The binder covers a mixed surface on [Ribosomal protein bS18]-alanine N-acetyltransferase from Clostridia: one face of a helix, the strand and loops next to it, and a short loop rich in aromatic residues. Greasy patches sit among acidic side chains, with an arginine at one edge. Each effect described here is read from an interface score given by a structure prediction model; the structures are computed too, and nothing is measured.

Target sequence: MEEVLIREGTESDAPEIARIEKLSFPTPWSEEMIVSEMKESLSSFFVASAQDKIIGYYGFLHILDELHILNVAVDPAFRQKGVGAKLIAHLIEKARALSACALTLEVRESNLPAIRLYEKFGFVLSGVRPHYYTDKENALIYWLEL
Starting binder: QEYYKKLNKEEKKEVKEYLKELDELYNNKEKIEEFLERAKKVLSPAQFYQLYQFRKRIFLFKQ

Backbone model:
Amino acid sequence: MEEVLIREGTESDAPEIARIEKLSFPTPWSEEMIVSEMKESLSSFFVASAQDKIIGYYGFLHILDELHILNVAVDPAFRQKGVGAKLIAHLIEKARALSACALTLEVRESNLPAIRLYEKFGFVLSGVRPHYYTDKENALIYWLEL
Amino acid sequence: QEYYKKLNKEEKKEVKEYLKELDELYNNKEKIEEFLERAKKVLSPAQFYQLYQFRKRIFLFKQ
Repeated sequence: MEEVLIREGTESDAPEIARIEKLSFPTPWSEEMIVSEMKESLSSFFVASAQDKIIGYYGFLHILDELHILNVAVDPAFRQKGVGAKLIAHLIEKARALSACALTLEVRESNLPAIRLYEKFGFVLSGVRPHYYTDKENALIYWLEL
Repeated sequence: QEYYKKLNKEEKKEVKEYLKELDELYNNKEKIEEFLERAKKVLSPAQFYQLYQFRKRIFLFKQ
């Protein structure tokens, strides 16, 4: 795999983030929603690129002393090549740099690849939100204490 | 501005109680909106901003 670089996302990245969102989620954020969220002081986005092409991203909210993960996604064409792991590693490093005490997320109960990835990095299942998603799938709640 | 003011320990503790209550409403849009309106009348702008941003996790941005 060509070298993968991760950097802070900017508004100019919103079209490519939206593209990956559309390929990754049933109800993707629009480009306009992404730009709007990037302007919020508590939110941060980071993009992964290879040869100047955006191939993945993550976003979070810094609420109190915790990072609440919004999304983590990888372009389907670049999956199973370690990009997701690089994004999670970078996110955890960022959380430490911000002196956050923990990270948290929700994930679809059926999303076994994501669950395995989060557990590999030490995230621990802490609860369930029944019927959380629009199709009524349960969400699993994961935490990583730092 | 006022929304971005860093919260002290007591202000964070108060917000955390509101976050816990809001979190329990995760699947009821009308109750979430009603709760936020009540919270806005009690919490400072900086505290409310934390709570308002948190709502994005619980119902508007989950897919």

On the target, the helix offers Met33 and Glu37, and the loop after it offers Glu40, Ser41 and Leu42. The strand region runs from Leu61 to Leu70, with Ile63 and Leu64 as its greasy center and Asp65 and Glu66 as its acidic neighbors. Arg129 and the loop from Pro130 to Tyr133 form the far edge. The binder meets this surface with its first helix (Lys12 to Asp23), its third helix (Tyr49 to Arg57) and several loops. Each step below is compared with the baseline, the best design so far.

The first mutation is Tyr3Asn, in the binder's N-terminal loop. The variant is predicted to bind the target better, and it becomes the baseline. Tyr3 has no steady contact with the target, and Asn3 only grazes the target's Leu42. Elsewhere, the binder's Asn27 gains a hydrogen bond to the backbone of Tyr132, while Tyr4 loses its packing on Ser41. These small shifts don't clearly explain the gain.

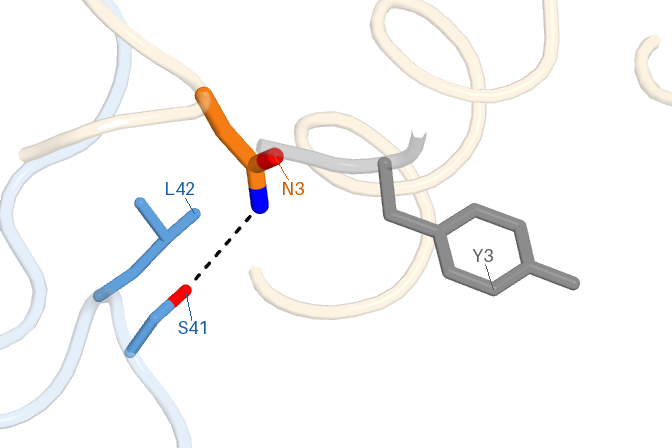
Tyr3Asn near the target's Ser41 and Leu42, with the old side chain gray, the new one orange and the target's residues blue. Dashes in these pictures mark polar contacts in a single prediction; the text goes by what most predictions agree on, which may be fewer bonds.

The Gln53Trp/Phe61Trp variant is built from the new baseline. Toward the target, it is modelled as much the weaker binder, so the baseline stays. Gln53, on the third helix, hydrogen-bonds to the target's Glu40 and packs on Leu42. Trp53 keeps the packing but loses the bond. Trp61, in the C-terminal loop, still packs on Trp29 but trades Met33 for Glu37 and Leu70. The two changes can't be separated here.

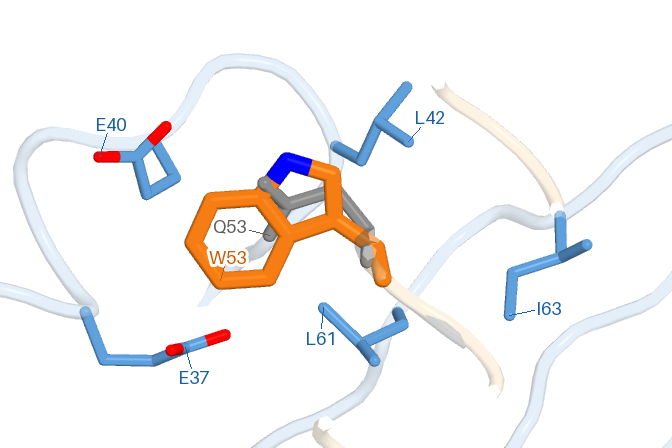
Gln53Trp beside the target's Glu37, Glu40, Leu42, Leu61 and Ile63.

Consider Gln53Phe, which on its own is expected to worsen binding by a large margin; the baseline is unchanged. Phe53 also packs on the target's Glu40 and Leu42 without the hydrogen bond to Glu40, and the binder's Tyr49 loses its bonds to Glu40 and to the backbone of Ser41. A likely reason is that a bulky, nonpolar ring is a poor neighbor for an acid.

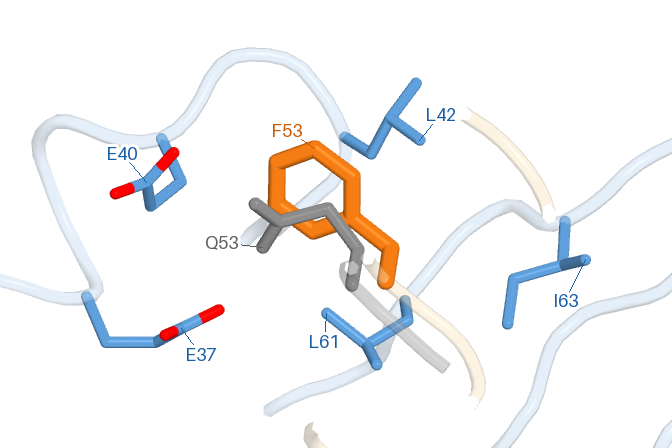
Gln53Phe beside the target's Glu37, Glu40, Leu42, Leu61 and Ile63.

The Tyr26Arg/Leu60Arg variant is predicted to bind the target far worse and is set aside. Tyr26, in the loop after the first helix, packs on the target's Arg129 and Tyr132. Arg26 loses both contacts and brings a second positive charge close to Arg129, which probably hurts. Arg60 still packs on Trp29, as Leu60 does, but its share of the loss is unknown.

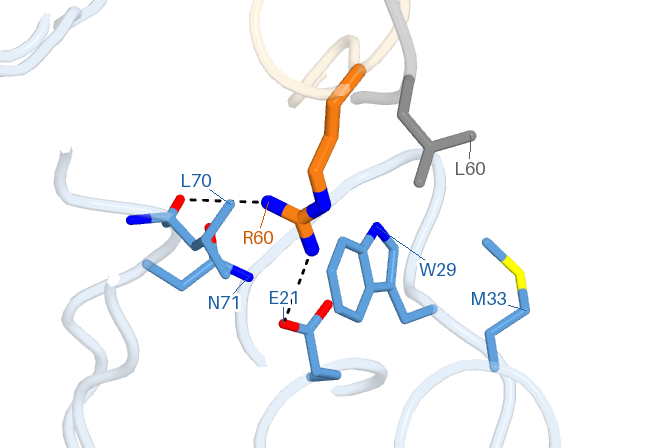
Leu60Arg near the target's Glu21, Trp29, Met33, Leu70 and Asn71.

Asp23Ile/Lys56Glu is built from the same baseline. Toward the target, it is computed to be much the weaker binder, and it isn't kept. In the baseline, Asp23 on the first helix forms a salt bridge with the target's Arg129, and Lys56 on the third helix forms one with Glu37. The model can't place either new side chain reliably. The charges suggest a reason: Ile23 can't pair with Arg129, and Glu56 has the same charge as Glu37.

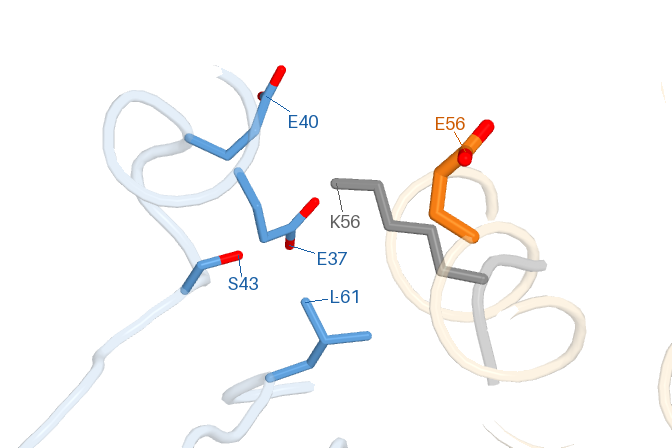
Lys56Glu near the target's Glu37, Glu40, Ser43 and Leu61.

Consider Lys12Leu, which is predicted to worsen binding; the baseline holds. Lys12, on the first helix, packs on the target's Leu64 and forms a salt bridge with Asp65. Leu12 makes only slight contact with Leu64. The nearby Lys16 now packs on Leu64 but doesn't pair with Asp65, so the likely cost is an acid left without its partner.

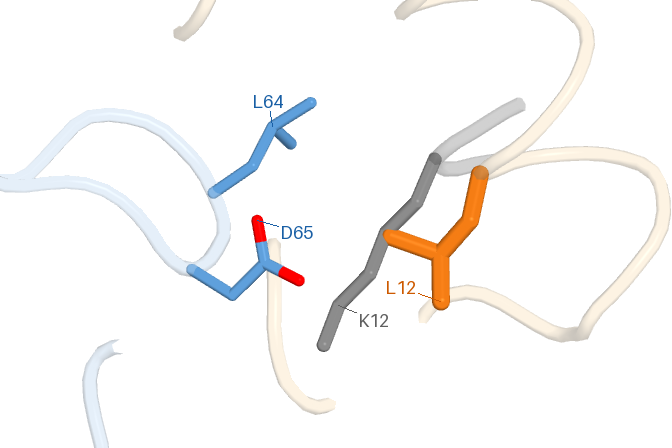
Lys12Leu near the target's Leu64 and Asp65.

The Gln50Asn variant is predicted to bind the target worse, and the baseline stays. Gln50, on the third helix, packs on the target's Leu64 and hydrogen-bonds to its backbone. Asn50 keeps the bond but, being shorter, loses the packing. Gln53 also loses its bond to Glu40, and Asn27 its bond to the backbone of Tyr132.

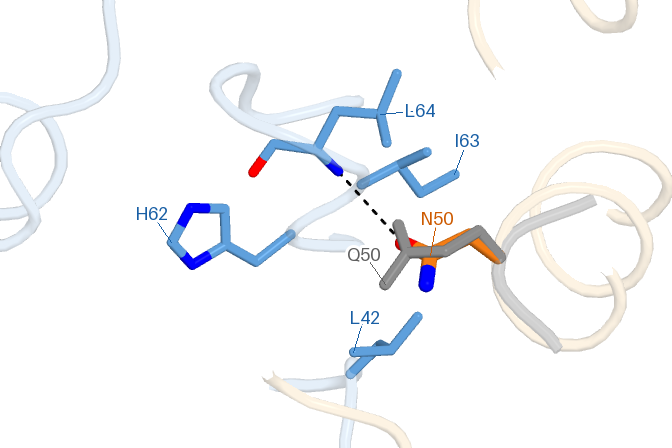
Gln50Asn near the target's Leu42, His62, Ile63 and Leu64.

The Tyr4Leu/Leu19Met variant is built from the baseline. Toward the target, it is the stronger binder by prediction, and it becomes the new baseline. Tyr4, in the N-terminal loop, just touches His62, while Leu4 just touches Ser41. Met19, on the first helix, packs on Ile63 and Leu64 as Leu19 does. Around them, the binder's Lys16, Phe54 and Lys56 gain packing on Leu64, Ile63 and Leu61. Neither mutation can be given the credit alone.

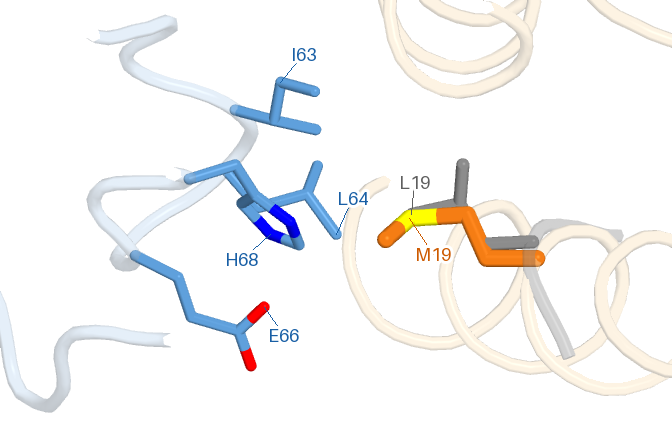
Leu19Met near the target's Ile63, Leu64, Glu66 and His68.

Consider Lys12Ala, which is expected to leave binding about where it is; the baseline isn't replaced. Ala12 gives up the salt bridge with the target's Asp65 and barely reaches Leu64. This time Lys16, one helical turn along, forms a salt bridge with Asp65. That replacement may be why the loss is tolerated here, unlike with Leu12 in the earlier baseline.

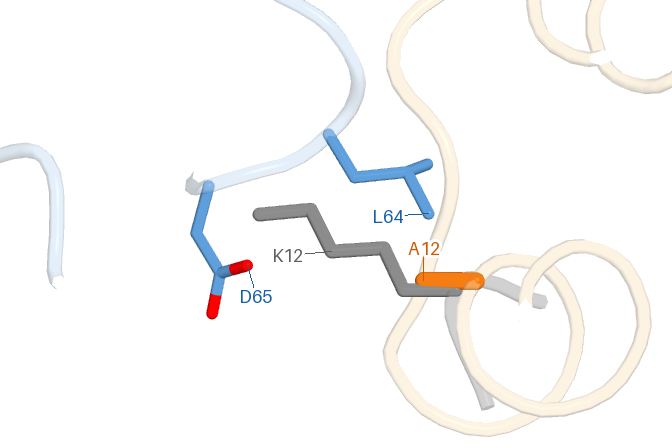
Lys12Ala near the target's Leu64 and Asp65.

The Leu7Phe variant is predicted to bind the target about as well, so the baseline remains. Leu7 sits in the loop before the first helix and scarcely meets the target's Leu64; the larger Phe7 packs on it. In exchange, Lys12 and Met19 lose their packing on Leu64. The new contact seems to replace old ones rather than add to them.

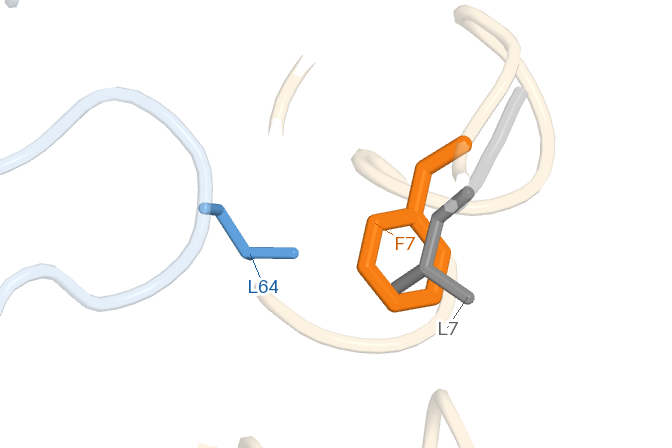
Leu7Phe near the target's Leu64.

Phe54Asp is built from the baseline. Toward the target, it is predicted to be by far the weaker binder, and it goes no further. Phe54, on the third helix, packs on the target's Ile63 and His68. Asp54 still touches Ile63 and gains a hydrogen bond to His68, but a small charged group is probably a poor substitute for an aromatic ring against a greasy strand.

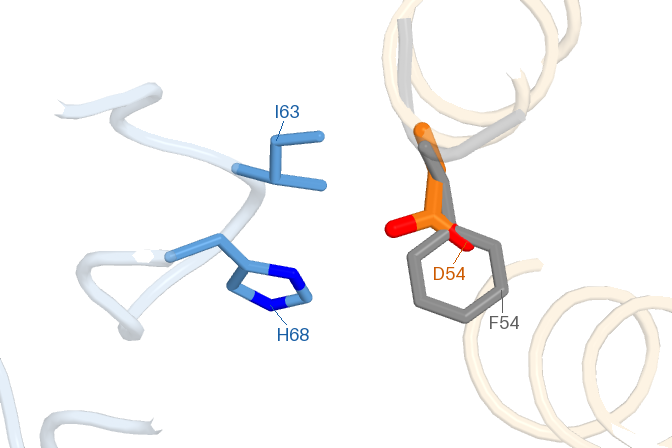
Phe54Asp near the target's Ile63 and His68.

Consider Tyr49Phe/Phe59Arg, which is modelled as worsening binding; the baseline stays. Tyr49, on the third helix, hydrogen-bonds to the target's Glu40 and Ser41 and packs on Leu42. Phe49 keeps only the packing, and the missing hydroxyl probably matters. Arg59, in the C-terminal loop, gains a hydrogen bond from its own backbone to Tyr132. Its effect isn't isolated.

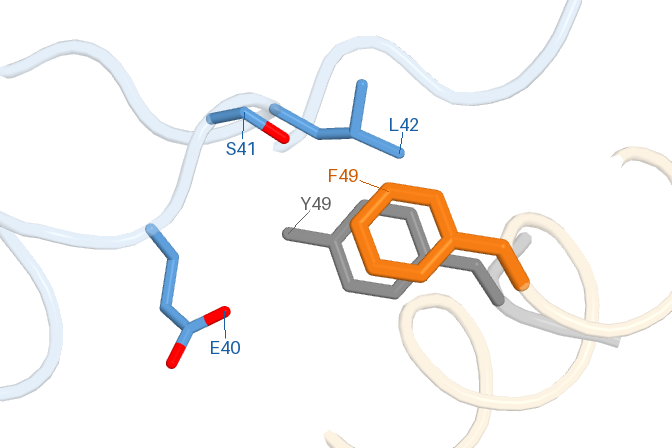
Tyr49Phe near the target's Glu40, Ser41 and Leu42.

The Leu4Met/Ile58Val variant is predicted to bind the target about as well, and the baseline is kept. Met4 packs on the target's Ser41, which Leu4 only brushes. Val58, near the end of the third helix, touches Arg129 and Tyr132 as lightly as Ile58 does. Both swaps exchange one nonpolar side chain for another of similar size, which fits the small effect.

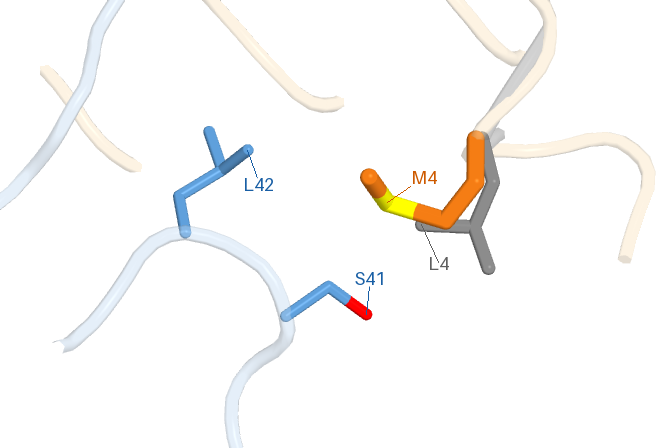
Leu4Met near the target's Ser41 and Leu42.

Gln50Asn/Gln53Ala/Arg57Val, all on the third helix, is built from the baseline. Toward the target, it is the stronger binder in the model's estimate, and it becomes the baseline. Asn50 packs on Ile63 and Leu64 and keeps the bond to the backbone of Leu64. Ala53 loses the bond to Glu40 but packs on Ile63. Val57 gives up the salt bridge with Glu106 yet still packs on His68, and it removes a positive charge from beside Arg129, which may help. Gln50Asn alone is predicted to hurt in an earlier baseline, so the gain may come from the other two or from the combination.

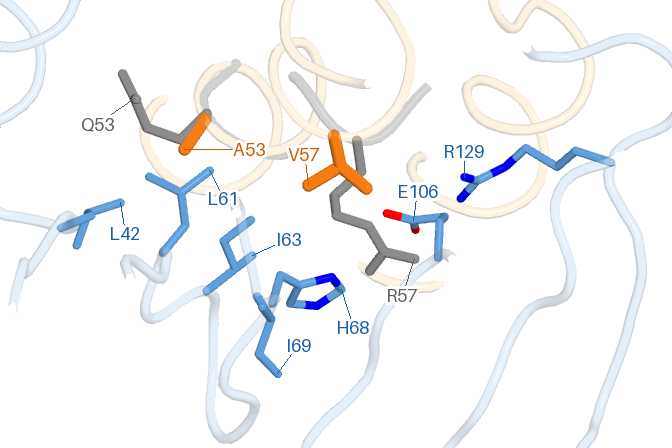
Arg57Val and Gln53Ala near the target's Leu42, Leu61, Ile63, His68, Ile69, Glu106 and Arg129.

Consider Glu2Arg/Tyr49Lys, which is predicted to worsen binding; the baseline stays. Residue 2, in the N-terminal loop, has no steady contact before or after. Lys49 keeps the hydrogen bond to the target's Ser41 and the packing on Leu42, so the contacts at these positions don't explain the loss.

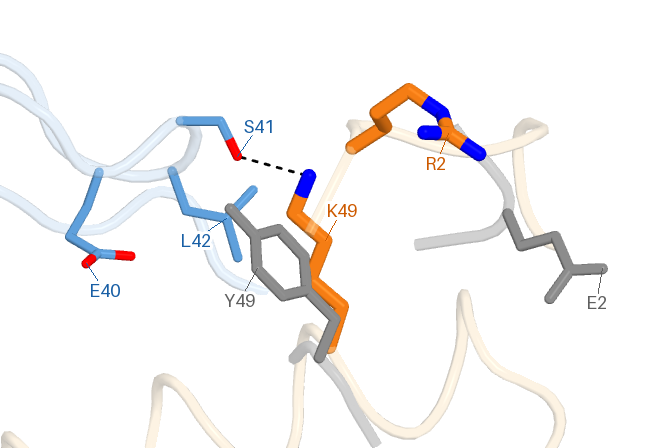
Tyr49Lys and Glu2Arg near the target's Glu40, Ser41 and Leu42.

The Lys16Arg/Asn27Ser variant is predicted to bind the target about as well, and the baseline is unchanged. Lys16 pairs with the target's Glu66; Arg16 pairs with both Asp65 and Glu66. Ser27, in the loop after the first helix, loses Asn27's packing on Tyr132 and the bond to its backbone. The gain and the loss may cancel.

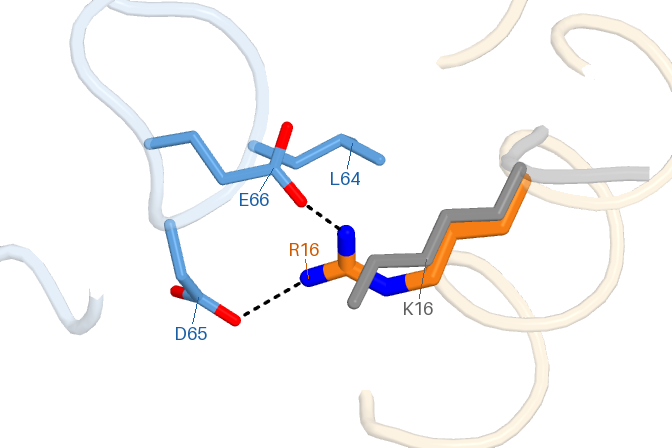
Lys16Arg near the target's Leu64, Asp65 and Glu66.

Asn50Asp is built from the baseline. Toward the target, it is computed to be much the weaker binder, and it is dropped. Asp50 still packs on the target's Leu64 but loses the packing on Ile63 and the hydrogen bond to Leu64's backbone. The two side chains are nearly the same size, so the added negative charge is the likely problem.

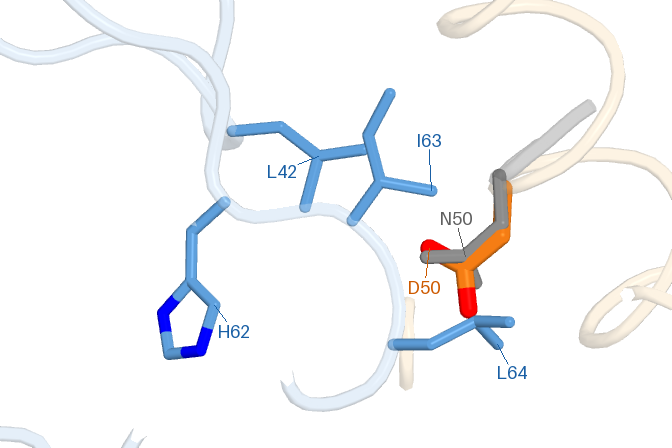
Asn50Asp near the target's Leu42, His62, Ile63 and Leu64.

Consider Tyr49Phe/Asn50Lys, which is expected to worsen binding greatly; the baseline stays. Phe49 packs on the target's Leu42 but loses the bond to Ser41. Lys50 packs on Leu64 but loses Ile63 and the bond to Leu64's backbone. A charge beside these greasy residues probably costs something, though the shares of the two mutations are unknown.

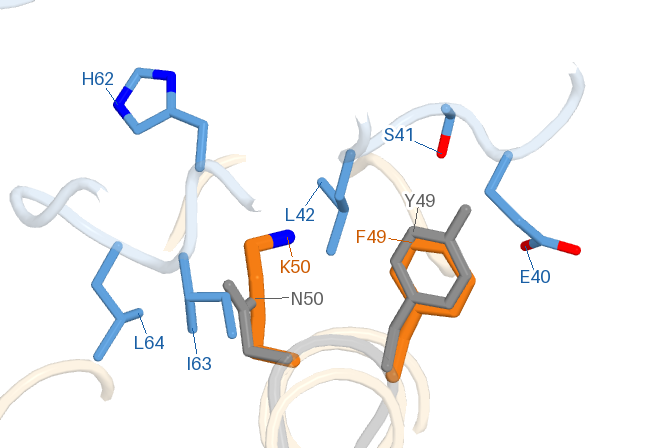
Asn50Lys and Tyr49Phe near the target's Glu40, Ser41, Leu42, His62, Ile63 and Leu64.

The Glu2Arg/Lys5Gln/Leu7Ala variant, all in the N-terminal loop, is predicted to bind the target worse, and the baseline stands. Arg2 grazes the target's Ser41 and Gln5 packs on His62, but Ala7 loses Leu7's light touch on Leu64. Asn27 also loses its contacts with Tyr132. Which mutation is responsible can't be told.

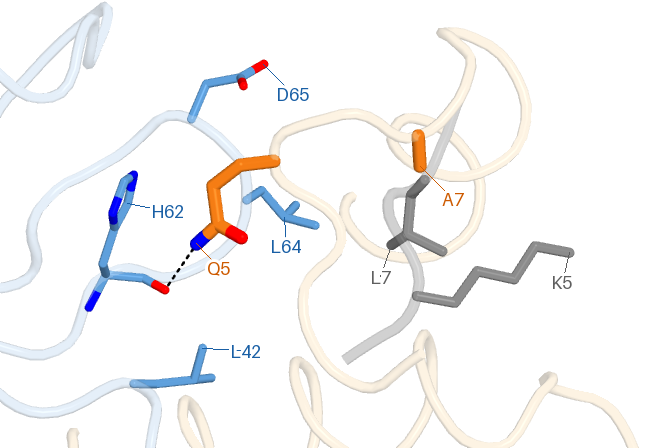
Lys5Gln and Leu7Ala near the target's Leu42, His62, Leu64 and Asp65.

The best design overall is the one carrying Tyr3Asn, Tyr4Leu, Leu19Met, Gln50Asn, Gln53Ala and Arg57Val, and it is predicted to bind far better than the starting binder.

Final binder: QENLKKLNKEEKKEVKEYMKELDELYNNKEKIEEFLERAKKVLSPAQFYNLYAFRKVIFLFKQ

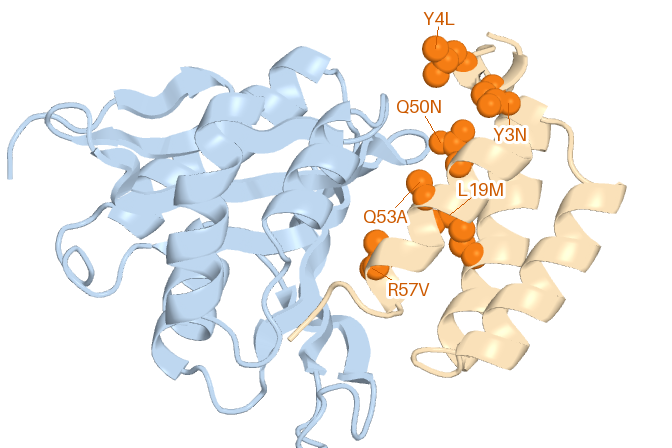
The whole final complex, with the target pale blue, the binder pale orange and the side chains that differ from the start shown as orange spheres.

For this target, the predictions favor a third helix that is greasy and neutral where it meets the strand. Position 54 wants an aromatic ring against Ile63 and His68, not an acid. Position 50 suits a neutral amide that can bond to Leu64's backbone; Asp fails there alone, and Lys fails alongside another change. Position 53 tolerates a small Ala within a winning set, while large aromatic rings beside Glu40 do badly. Tyr is the best residue tried at 49, although both replacements, Phe and Lys, were only tested with other mutations.

Charge should complement the target. Lys56 facing Glu37 and Asp23 facing Arg129 look worth keeping, though they were only changed together. A positive side chain at 12 or 16 can serve Asp65: Ala is tolerated at 12 when Lys16 takes over, and Arg does about as well as Lys at 16 in a paired test. Near Arg129, Tyr26 looks a better choice than another arginine, and Val57 belongs to a set that improves the prediction. The N-terminal loop makes few firm contacts, yet Asn3 helps by itself for reasons the contacts don't show. Above all, avoid placing charges against Ile63 and Leu64, or like charges beside Glu37 and Arg129.